The binder, a nanobody, covered a mixed surface on a bacterial DUF2188 domain-containing protein: a short helical stretch bearing tryptophan, arginine and leucine, together with the neighbouring loops and strands. All structures and binding effects described here were computed, not measured.

Target sequence: MTKYEYYVVESSFVARVGLGTTERLMPDGSWEDYPDRWEVLTSGRLLESEEQASAKARQLFELSDKRDAEDRK

Starting binder sequence: QVQLQESGGGTVQPGGSLKLSCSAAPELIDNIDDMGWFRQAPGQEREFVAGIYAVNGRTYYADSVKGRFTISRDNAMNAVYLQMNSVKAEDTAVYYCAALLILYVGGLPQVYVYWGQGTQVTVSS

In silico complex, binder last:
């Protein structure tokens, strides 16, 4: 089982760091390669669990959706 | 004590090429997770250029240098290189070698970044 550590980066996105890989969580629930591992590790804030990371990502996606809806008005 | 030592900087014409080298001190070698290059022009923040994973040799690049710069290393991970091709005026900066170490203390990752002293690259006609 691959172990990951999860980070929130700049209150903008959630990333995970594993052995030789760094990935960003996308709105569709998929993980895409995020090559700037240094940004994640030096600017990100470590989260306590995968569950906390999922909750944080949902919060960030919801705020983005609210902003987009307000901008349309 | 010097942990990382850069060399190979200098003046190069636009469109030209230059190769930078960085050596890591022996006491760092066993614990390095990544090595990489950053750069800083006067009045600018230090920015990421390129990195290479120690565990599998994967490379990754800032968008501004993709296709022009190549990071590589020797087999022992004692040294990394930055091959700079098709250089532009905006590549003028001090280039810093960096090593990233992740150590676990009480099960929590502690991130350490070691920096070299920097080597000047100047792109001029």
């Amino acid at each position: 089982m691959t172990k990951y550590e999860y980070y929130v980066v700049e209150s903008s996105f959630v990333a995970r760091v594993g052995l030789g890989t760094t990935e960003r969580l996308m709105p569709d629930g998929s993980w895409e390669d995020y090559p700037d591992r240094w940004e994640v590790l030096t600017s990100g804030r470590l989260l306590e669990s995968e569950e906390q990371a999922s909750a944080k990502a949902r919060q960030l996606f919801e705020l983005s959706d609210k902003r987009d809806a307000e901008d349309r008005k | 004590q010097v942990q990382l030592q850069e060399s190979g900087g200098g003046t190069v014409q636009p469109g030209g090429s230059l190769k930078l080298s960085c050596s890591a001190a022996p006491e760092l070698i066993d614990n390095i997770d990544d090595m990489g290059w950053f750069r800083q022009a006067p009045g600018q923040e230090r920015e990421f250029v390129a990195g290479i994973y120690a565990v599998n040799g994967r490379t990754y690049y800032a968008d501004s240098v993709k296709g022009r710069f190549t990071i590589s290393r020797d087999n022992a991970m004692n040294a990394v290189y930055l091959q700079m091709n098709s250089v532009k005026a905006e590549d003028t900066a001090v280039y810093y070698c960096a090593a990233l170490l992740i150590l676990y203390v009480g099960g929590l990752p502690q991130v350490y970044v070691y920096w070299g002293q920097g080597t000047q690259v100047t792109v001029s006609s």

Residues are numbered sequentially along each chain, not by an antibody scheme. In each step, substitutions were made in the binder and compared with the incumbent, the best design up to that point.

Step 1 combined D33S+L100V. Binder Asp33 (CDR1) had grazed target Arg37, and Leu100 (CDR3) had rested against target Trp38 and Leu41. With these substitutions, predicted affinity fell, and the starting design remained the incumbent. No reliable pose emerged. Valine may have been too short to reach the hydrophobic pair, or the lost charge may have mattered.

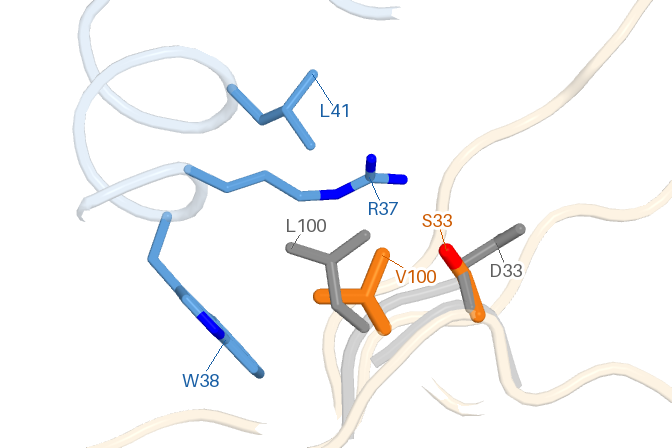
L100V and D33S, laid onto the earlier design's pose near target Arg37, Trp38 and Leu41, with old side chains gray, new ones orange and target residues blue. Here and below, any dashes link polar atoms that lie close in one sampled model; some don't hold up in repeat predictions, and the text doesn't count them.

Step 2 introduced Y60F+Y104W. Tyr60 (CDR2) had lain along target Pro35 to Trp38, hydrogen-bonding to the latter, while Tyr104 (CDR3) had contacted and hydrogen-bonded to target Glu5. The predicted effect on binding was strongly negative, and the pair was dropped. The complex could not be modelled confidently. Both rings kept their bulk but lost a hydroxyl, possibly a poor trade beside polar groups.

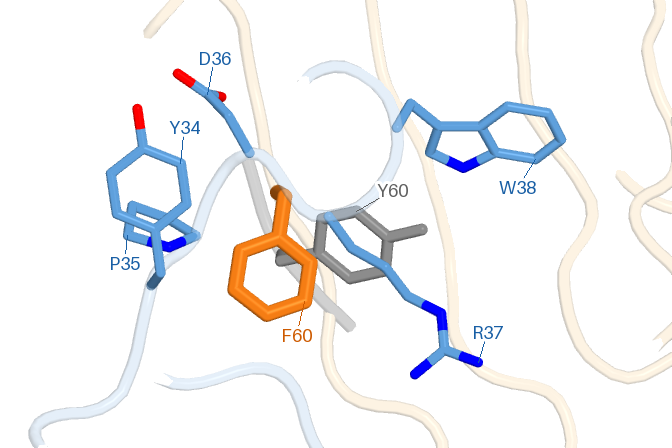
Y60F beside target Tyr34, Pro35, Asp36, Arg37 and Trp38.

Step 3 tested R58Y+A98E. Arg58 (CDR2) had formed a salt bridge with target Asp33, and Ala98 (CDR3) had sat against target Trp38. The pair greatly weakened predicted affinity and was discarded. No dependable pose was obtained, but removing an ion pair and pushing a carboxylate against an indole ring were both plausible liabilities.

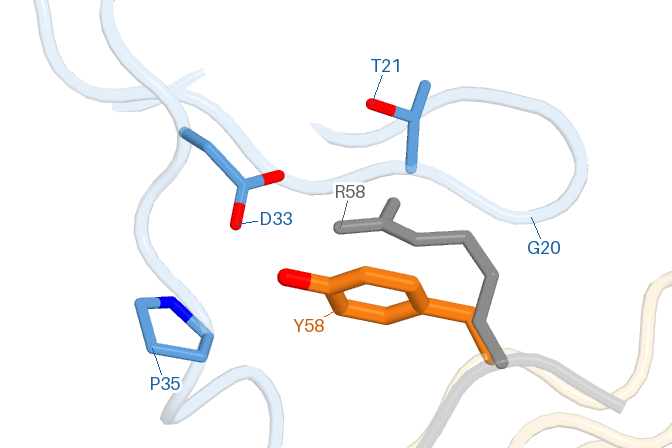
R58Y, laid onto the earlier design's pose, with target Gly20, Thr21, Asp33 and Pro35.

Step 4 made Y53M+Y104R. Tyr53 (CDR2) had contacted target Gly20, Thr21 and Arg37 and hydrogen-bonded to Thr22; Tyr104 had engaged target Glu5. This variant roughly matched the incumbent in predicted binding and did not replace it. Met53 retained only Gly20 and Arg37, whereas Arg104 formed a salt bridge with Glu5. Binder Tyr60 and Pro109 lost contact with target Pro35 and Glu5, respectively. The new ion pair may have offset these losses.

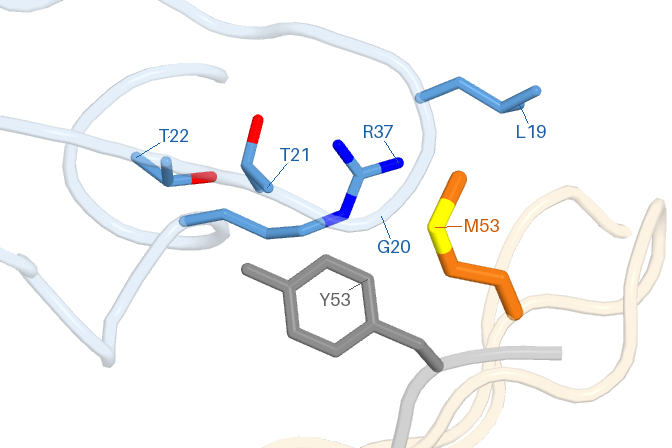
Y53M with target Leu19, Gly20, Thr21, Thr22 and Arg37.

Step 5 brought in D34S+Y112V. Asp34 (CDR1) had contacted target Arg37 and Trp38, forming a salt bridge with the arginine, while Tyr112 (CDR3) had no persistent contact. The binder became tighter in the prediction, and this variant became the incumbent. Ser34 only brushed Trp38, and Val112 stayed off the target. Binder Asp33 settled against target Arg37, Arg58 reached target Pro35, and the Tyr60 hydrogen bond moved to the Trp38 backbone; framework Phe48 lost target Asp36 and Trp38. Removing a charge beside the indole may have helped, although an indirect effect of Val112 could not be excluded.

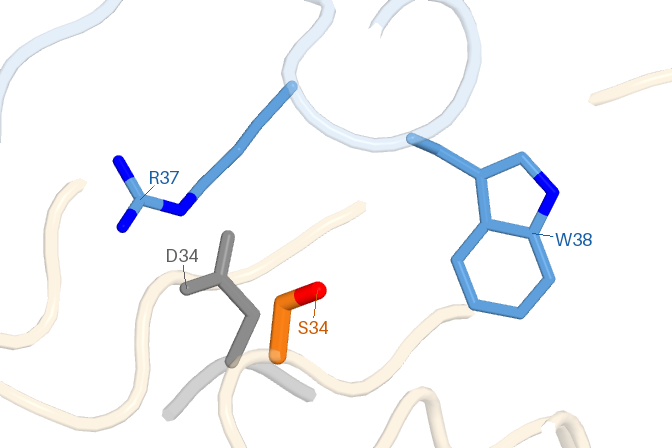
D34S next to target Arg37 and Trp38.

Step 6 paired L100M+V111A, both in CDR3. Leu100 had contacted target Trp38 and Leu41, and Val111 had also contacted Leu41. With the pair introduced, predicted affinity fell sharply, and the incumbent stood. Both new residues kept those partners, and Met100 also reached target Arg37. Binder Ser34 and Phe48 gained packing, but binder Asp33 left Arg37, and Tyr53 and Asn56 lost hydrogen bonds to the target backbone. A flexible methionine and a smaller alanine may have fitted the hydrophobic patch less snugly.

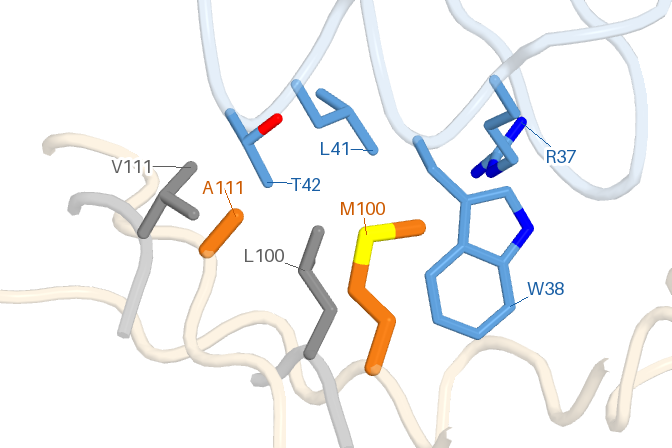
L100M and V111A with target Arg37, Trp38, Leu41 and Thr42.

Step 7 examined I29V+R58N. Ile29 (CDR1) had made no lasting contact, whereas Arg58 had paired with target Asp33 and leaned on Pro35. The effect on computed binding was strongly negative, so neither substitution was kept. Neither new residue engaged the target consistently, and the surrounding contacts shifted as in step 6. The likelier cause was Asn58, too short and uncharged to replace the salt bridge.

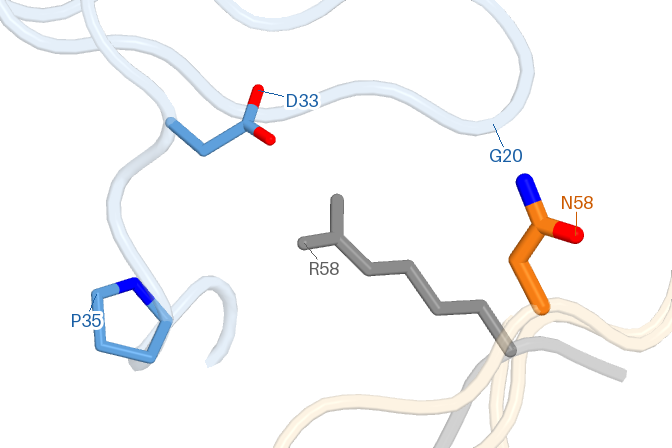
R58N with target Gly20, Asp33 and Pro35.

Step 8 applied R58N+P109R. Arg58 had engaged target Asp33 and Pro35, and Pro109 (CDR3) had lain against target Glu5 and Leu46. The combination markedly weakened predicted affinity and was set aside. The binder could not be placed with confidence. Loss of the salt bridge was again a suspect, and replacing proline may also have loosened CDR3.

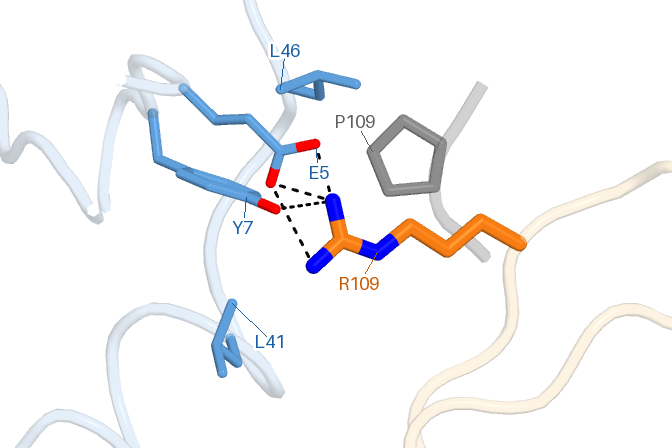
P109R with target Glu5, Tyr7, Leu41 and Leu46.

Step 9 introduced N56S+L108W. Asn56 (CDR2) had hydrogen-bonded to the backbone of target Gly20, and Leu108 (CDR3) had just reached target Leu46. This variant fell far short of the incumbent in predicted binding and was rejected. With no trustworthy pose, the cause stayed uncertain: serine might not have spanned the distance to Gly20, or tryptophan might have crowded the interface edge.

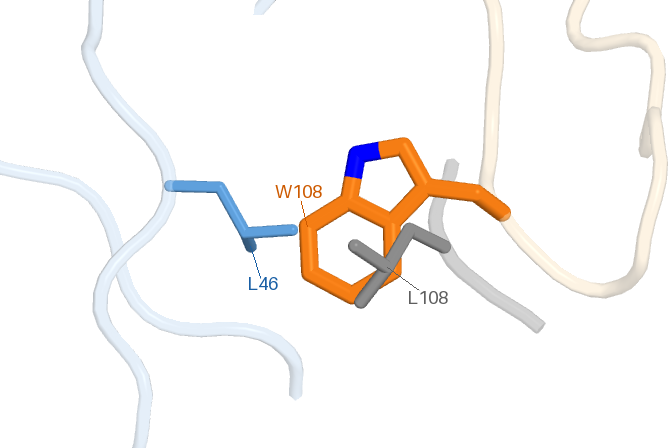
L108W beside target Leu46.

Step 10 tried Y60I+P109K. Tyr60 had covered target Pro35 and Asp36 and hydrogen-bonded to the Trp38 backbone; Pro109 had contacted target Glu5 and Leu46. The binder became much weaker in the prediction, leaving the incumbent unchanged. No convincing pose was found. A branched isoleucine may have fitted poorly, and lysine, despite the nearby Glu5, lacked the compact rigidity of proline.

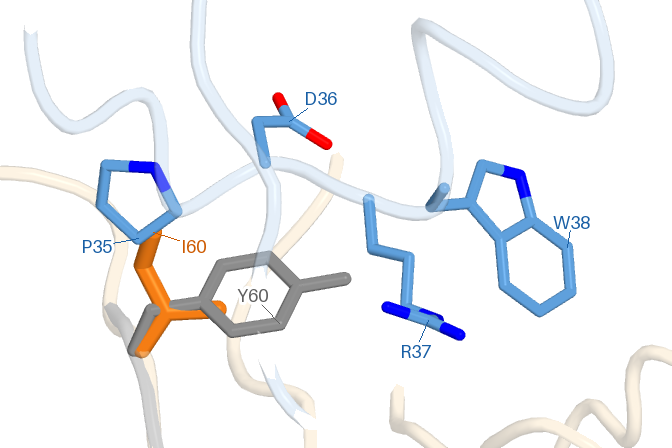
Y60I, laid onto the earlier design's pose, with target Pro35, Asp36, Arg37 and Trp38.

Step 11 combined Y60G+Y104R. Tyr60 still held the contacts just described, and Tyr104 had hydrogen-bonded to target Glu5. With these substitutions, predicted affinity rose, and both passed into the new incumbent. Arg104 formed a salt bridge with Glu5. Gly60 scarcely met target Pro35, but binder Phe48 now lay against Pro35, Asp36 and Trp38. Binder Asp33, Tyr53 and Arg58 each gave up some contact. Glycine may have made room for Phe48, which phenylalanine or isoleucine at position 60 would not have done, although its share of the gain could not be separated from that of Arg104.

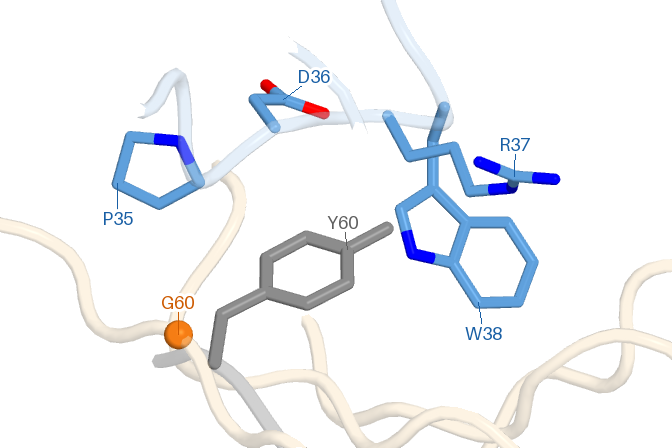
Y60G with target Pro35, Asp36, Arg37 and Trp38.

Step 12 made D33A+S34A. In the incumbent, binder Asp33 now formed a salt bridge with target Arg37, and Ser34 lightly touched Arg37 and Trp38. The predicted effect on binding was strongly negative, and the pair was not retained. No reliable complex was modelled. The substitutions probably left Arg37 without a counter-charge, since neither position carried an acid any longer.

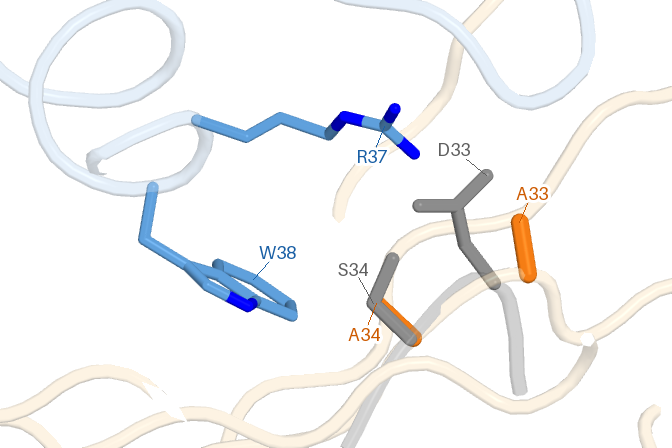
S34A and D33A beside target Arg37 and Trp38.

Step 13 tested D33E+G107S. Binder Asp33 had paired with target Arg37, and Gly107 (CDR3) had skimmed target Glu5. The pair severely weakened predicted affinity and was dropped. The pose was uncertain, so contacts offered no explanation. Glutamate preserved the charge but may have overreached, or serine may have disfavoured a loop conformation open to glycine.

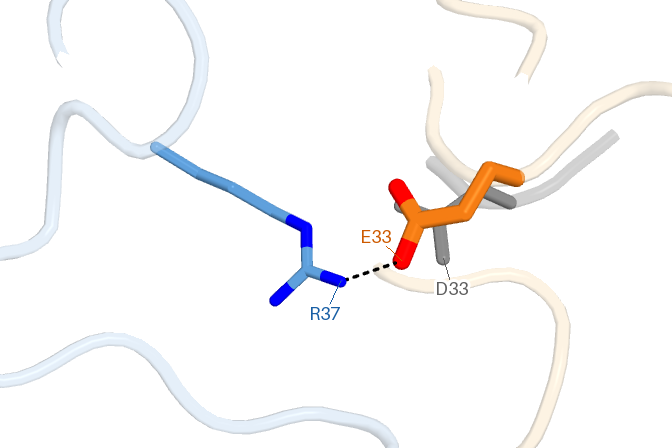
D33E beside target Arg37.

Step 14 introduced S34T+G51T. Ser34 had made only glancing contact with target Arg37 and Trp38, and Gly51 (CDR2) had no stable contact. This variant outperformed the incumbent in predicted binding and replaced it. Thr34 packed against both Arg37 and Trp38, while Thr51 contacted Trp38 and hydrogen-bonded to it. Together, the small polar side chains appeared to fill space around the indole without adding charge.

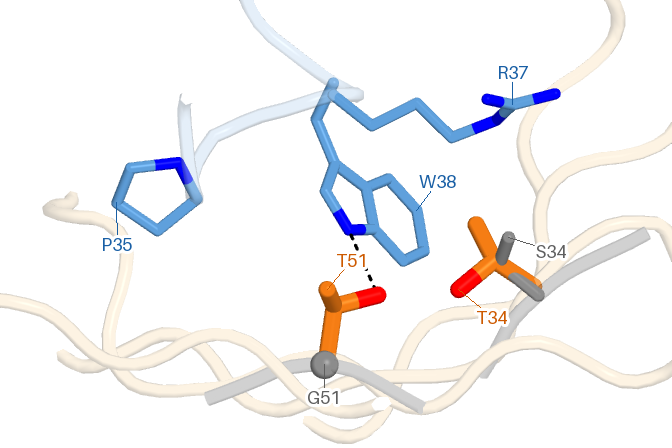
S34T and G51T with target Pro35, Arg37 and Trp38.

Step 15 paired V55I+L100F. Val55 (CDR2) had rested on target Leu19, and Leu100 had spanned target Trp38 and Leu41. The binder became far weaker in the prediction, and the incumbent was kept. Ile55 maintained the Leu19 contact, but Phe100 touched only Trp38, which lost both its hydrogen bond with binder Thr51 and its contact with Ala98. The rigid ring probably disturbed the pocket around the tryptophan.

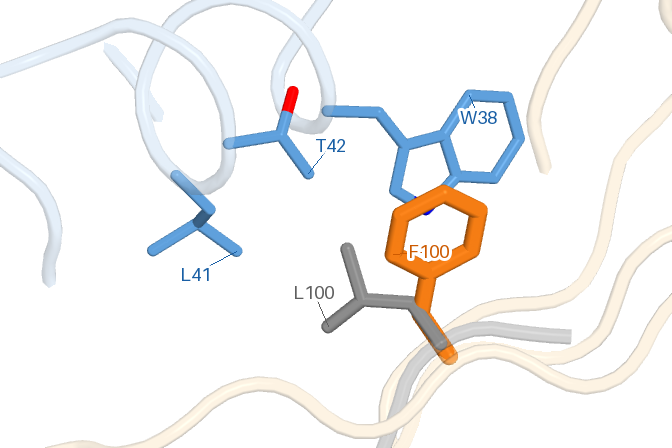
L100F with target Trp38, Leu41 and Thr42.

Step 16 applied Y53Q+P109Y. Tyr53 had contacted target Gly20, Thr21 and Arg37 and hydrogen-bonded to Thr22; Pro109 had sat against target Glu5 and Leu46. With the pair introduced, predicted affinity fell steeply, and it was discarded. Gln53 lost both threonines but hydrogen-bonded to Arg37, and Tyr109 kept the proline's partners while adding a hydrogen bond to Glu5. Binder Phe48, however, lost target Pro35, Asp36 and Trp38. Because Met53 had shed the same threonines in a tolerated pair, suspicion fell somewhat more on the loss of proline.

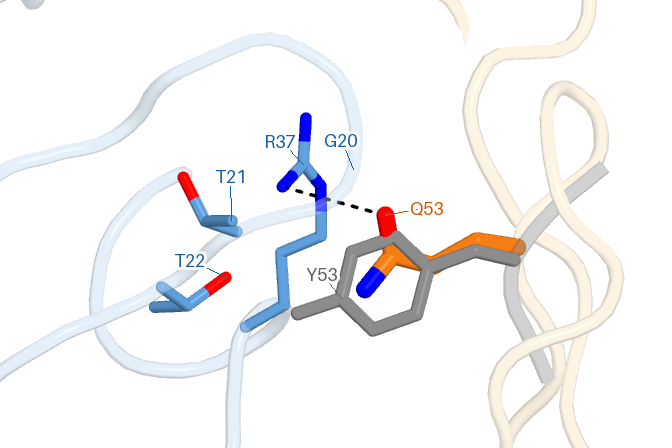
Y53Q with target Gly20, Thr21, Thr22 and Arg37.

The best design overall came from step 14 and carried D34T+G51T+Y60G+Y104R+Y112V relative to the start. It was predicted to bind far better than the starting design, with a confidently modelled interface.

Final binder sequence: QVQLQESGGGTVQPGGSLKLSCSAAPELIDNIDTMGWFRQAPGQEREFVATIYAVNGRTGYADSVKGRFTISRDNAMNAVYLQMNSVKAEDTAVYYCAALLILRVGGLPQVVVYWGQGTQVTVSS

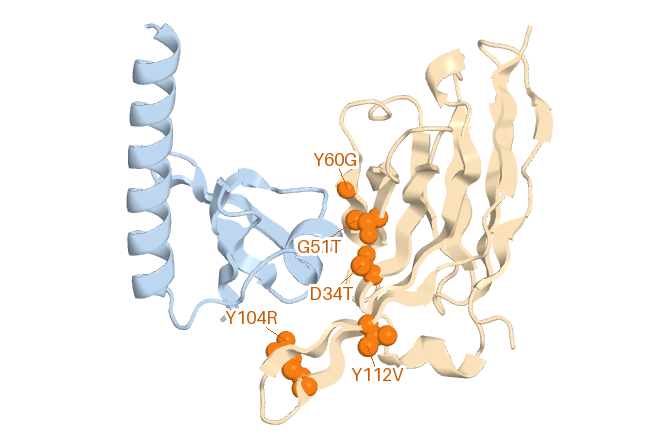
The whole final complex, with the target pale blue, the binder pale orange and side chains that differ from the start as orange spheres.

The predictions favoured a close-fitting pocket around target Trp38, built from binder Phe38, Phe48, Ala98, Leu100 and Val113, with small polar threonines at 34 and 51 and glycine at 60. Binder Leu100, Ile102 and Val111 supplied aliphatic cover for target Leu41. Around this core, they favoured complementary charges: binder Asp33 for target Arg37, binder Arg58 for target Asp33, and binder Arg104 for target Glu5. At the rim, binder Tyr53, Val55 and Asn56 met the target's Leu19 to Thr22 segment with packing and hydrogen bonds, while Pro109 lay against target Glu5 and Leu46.

The predictions disfavoured every variant that replaced binder Asp33, Arg58, Leu100 or Pro109, and also the one that placed an acid at position 98 beside target Trp38. Since substitutions were always made in pairs, these cautions remained inferences about the individual positions.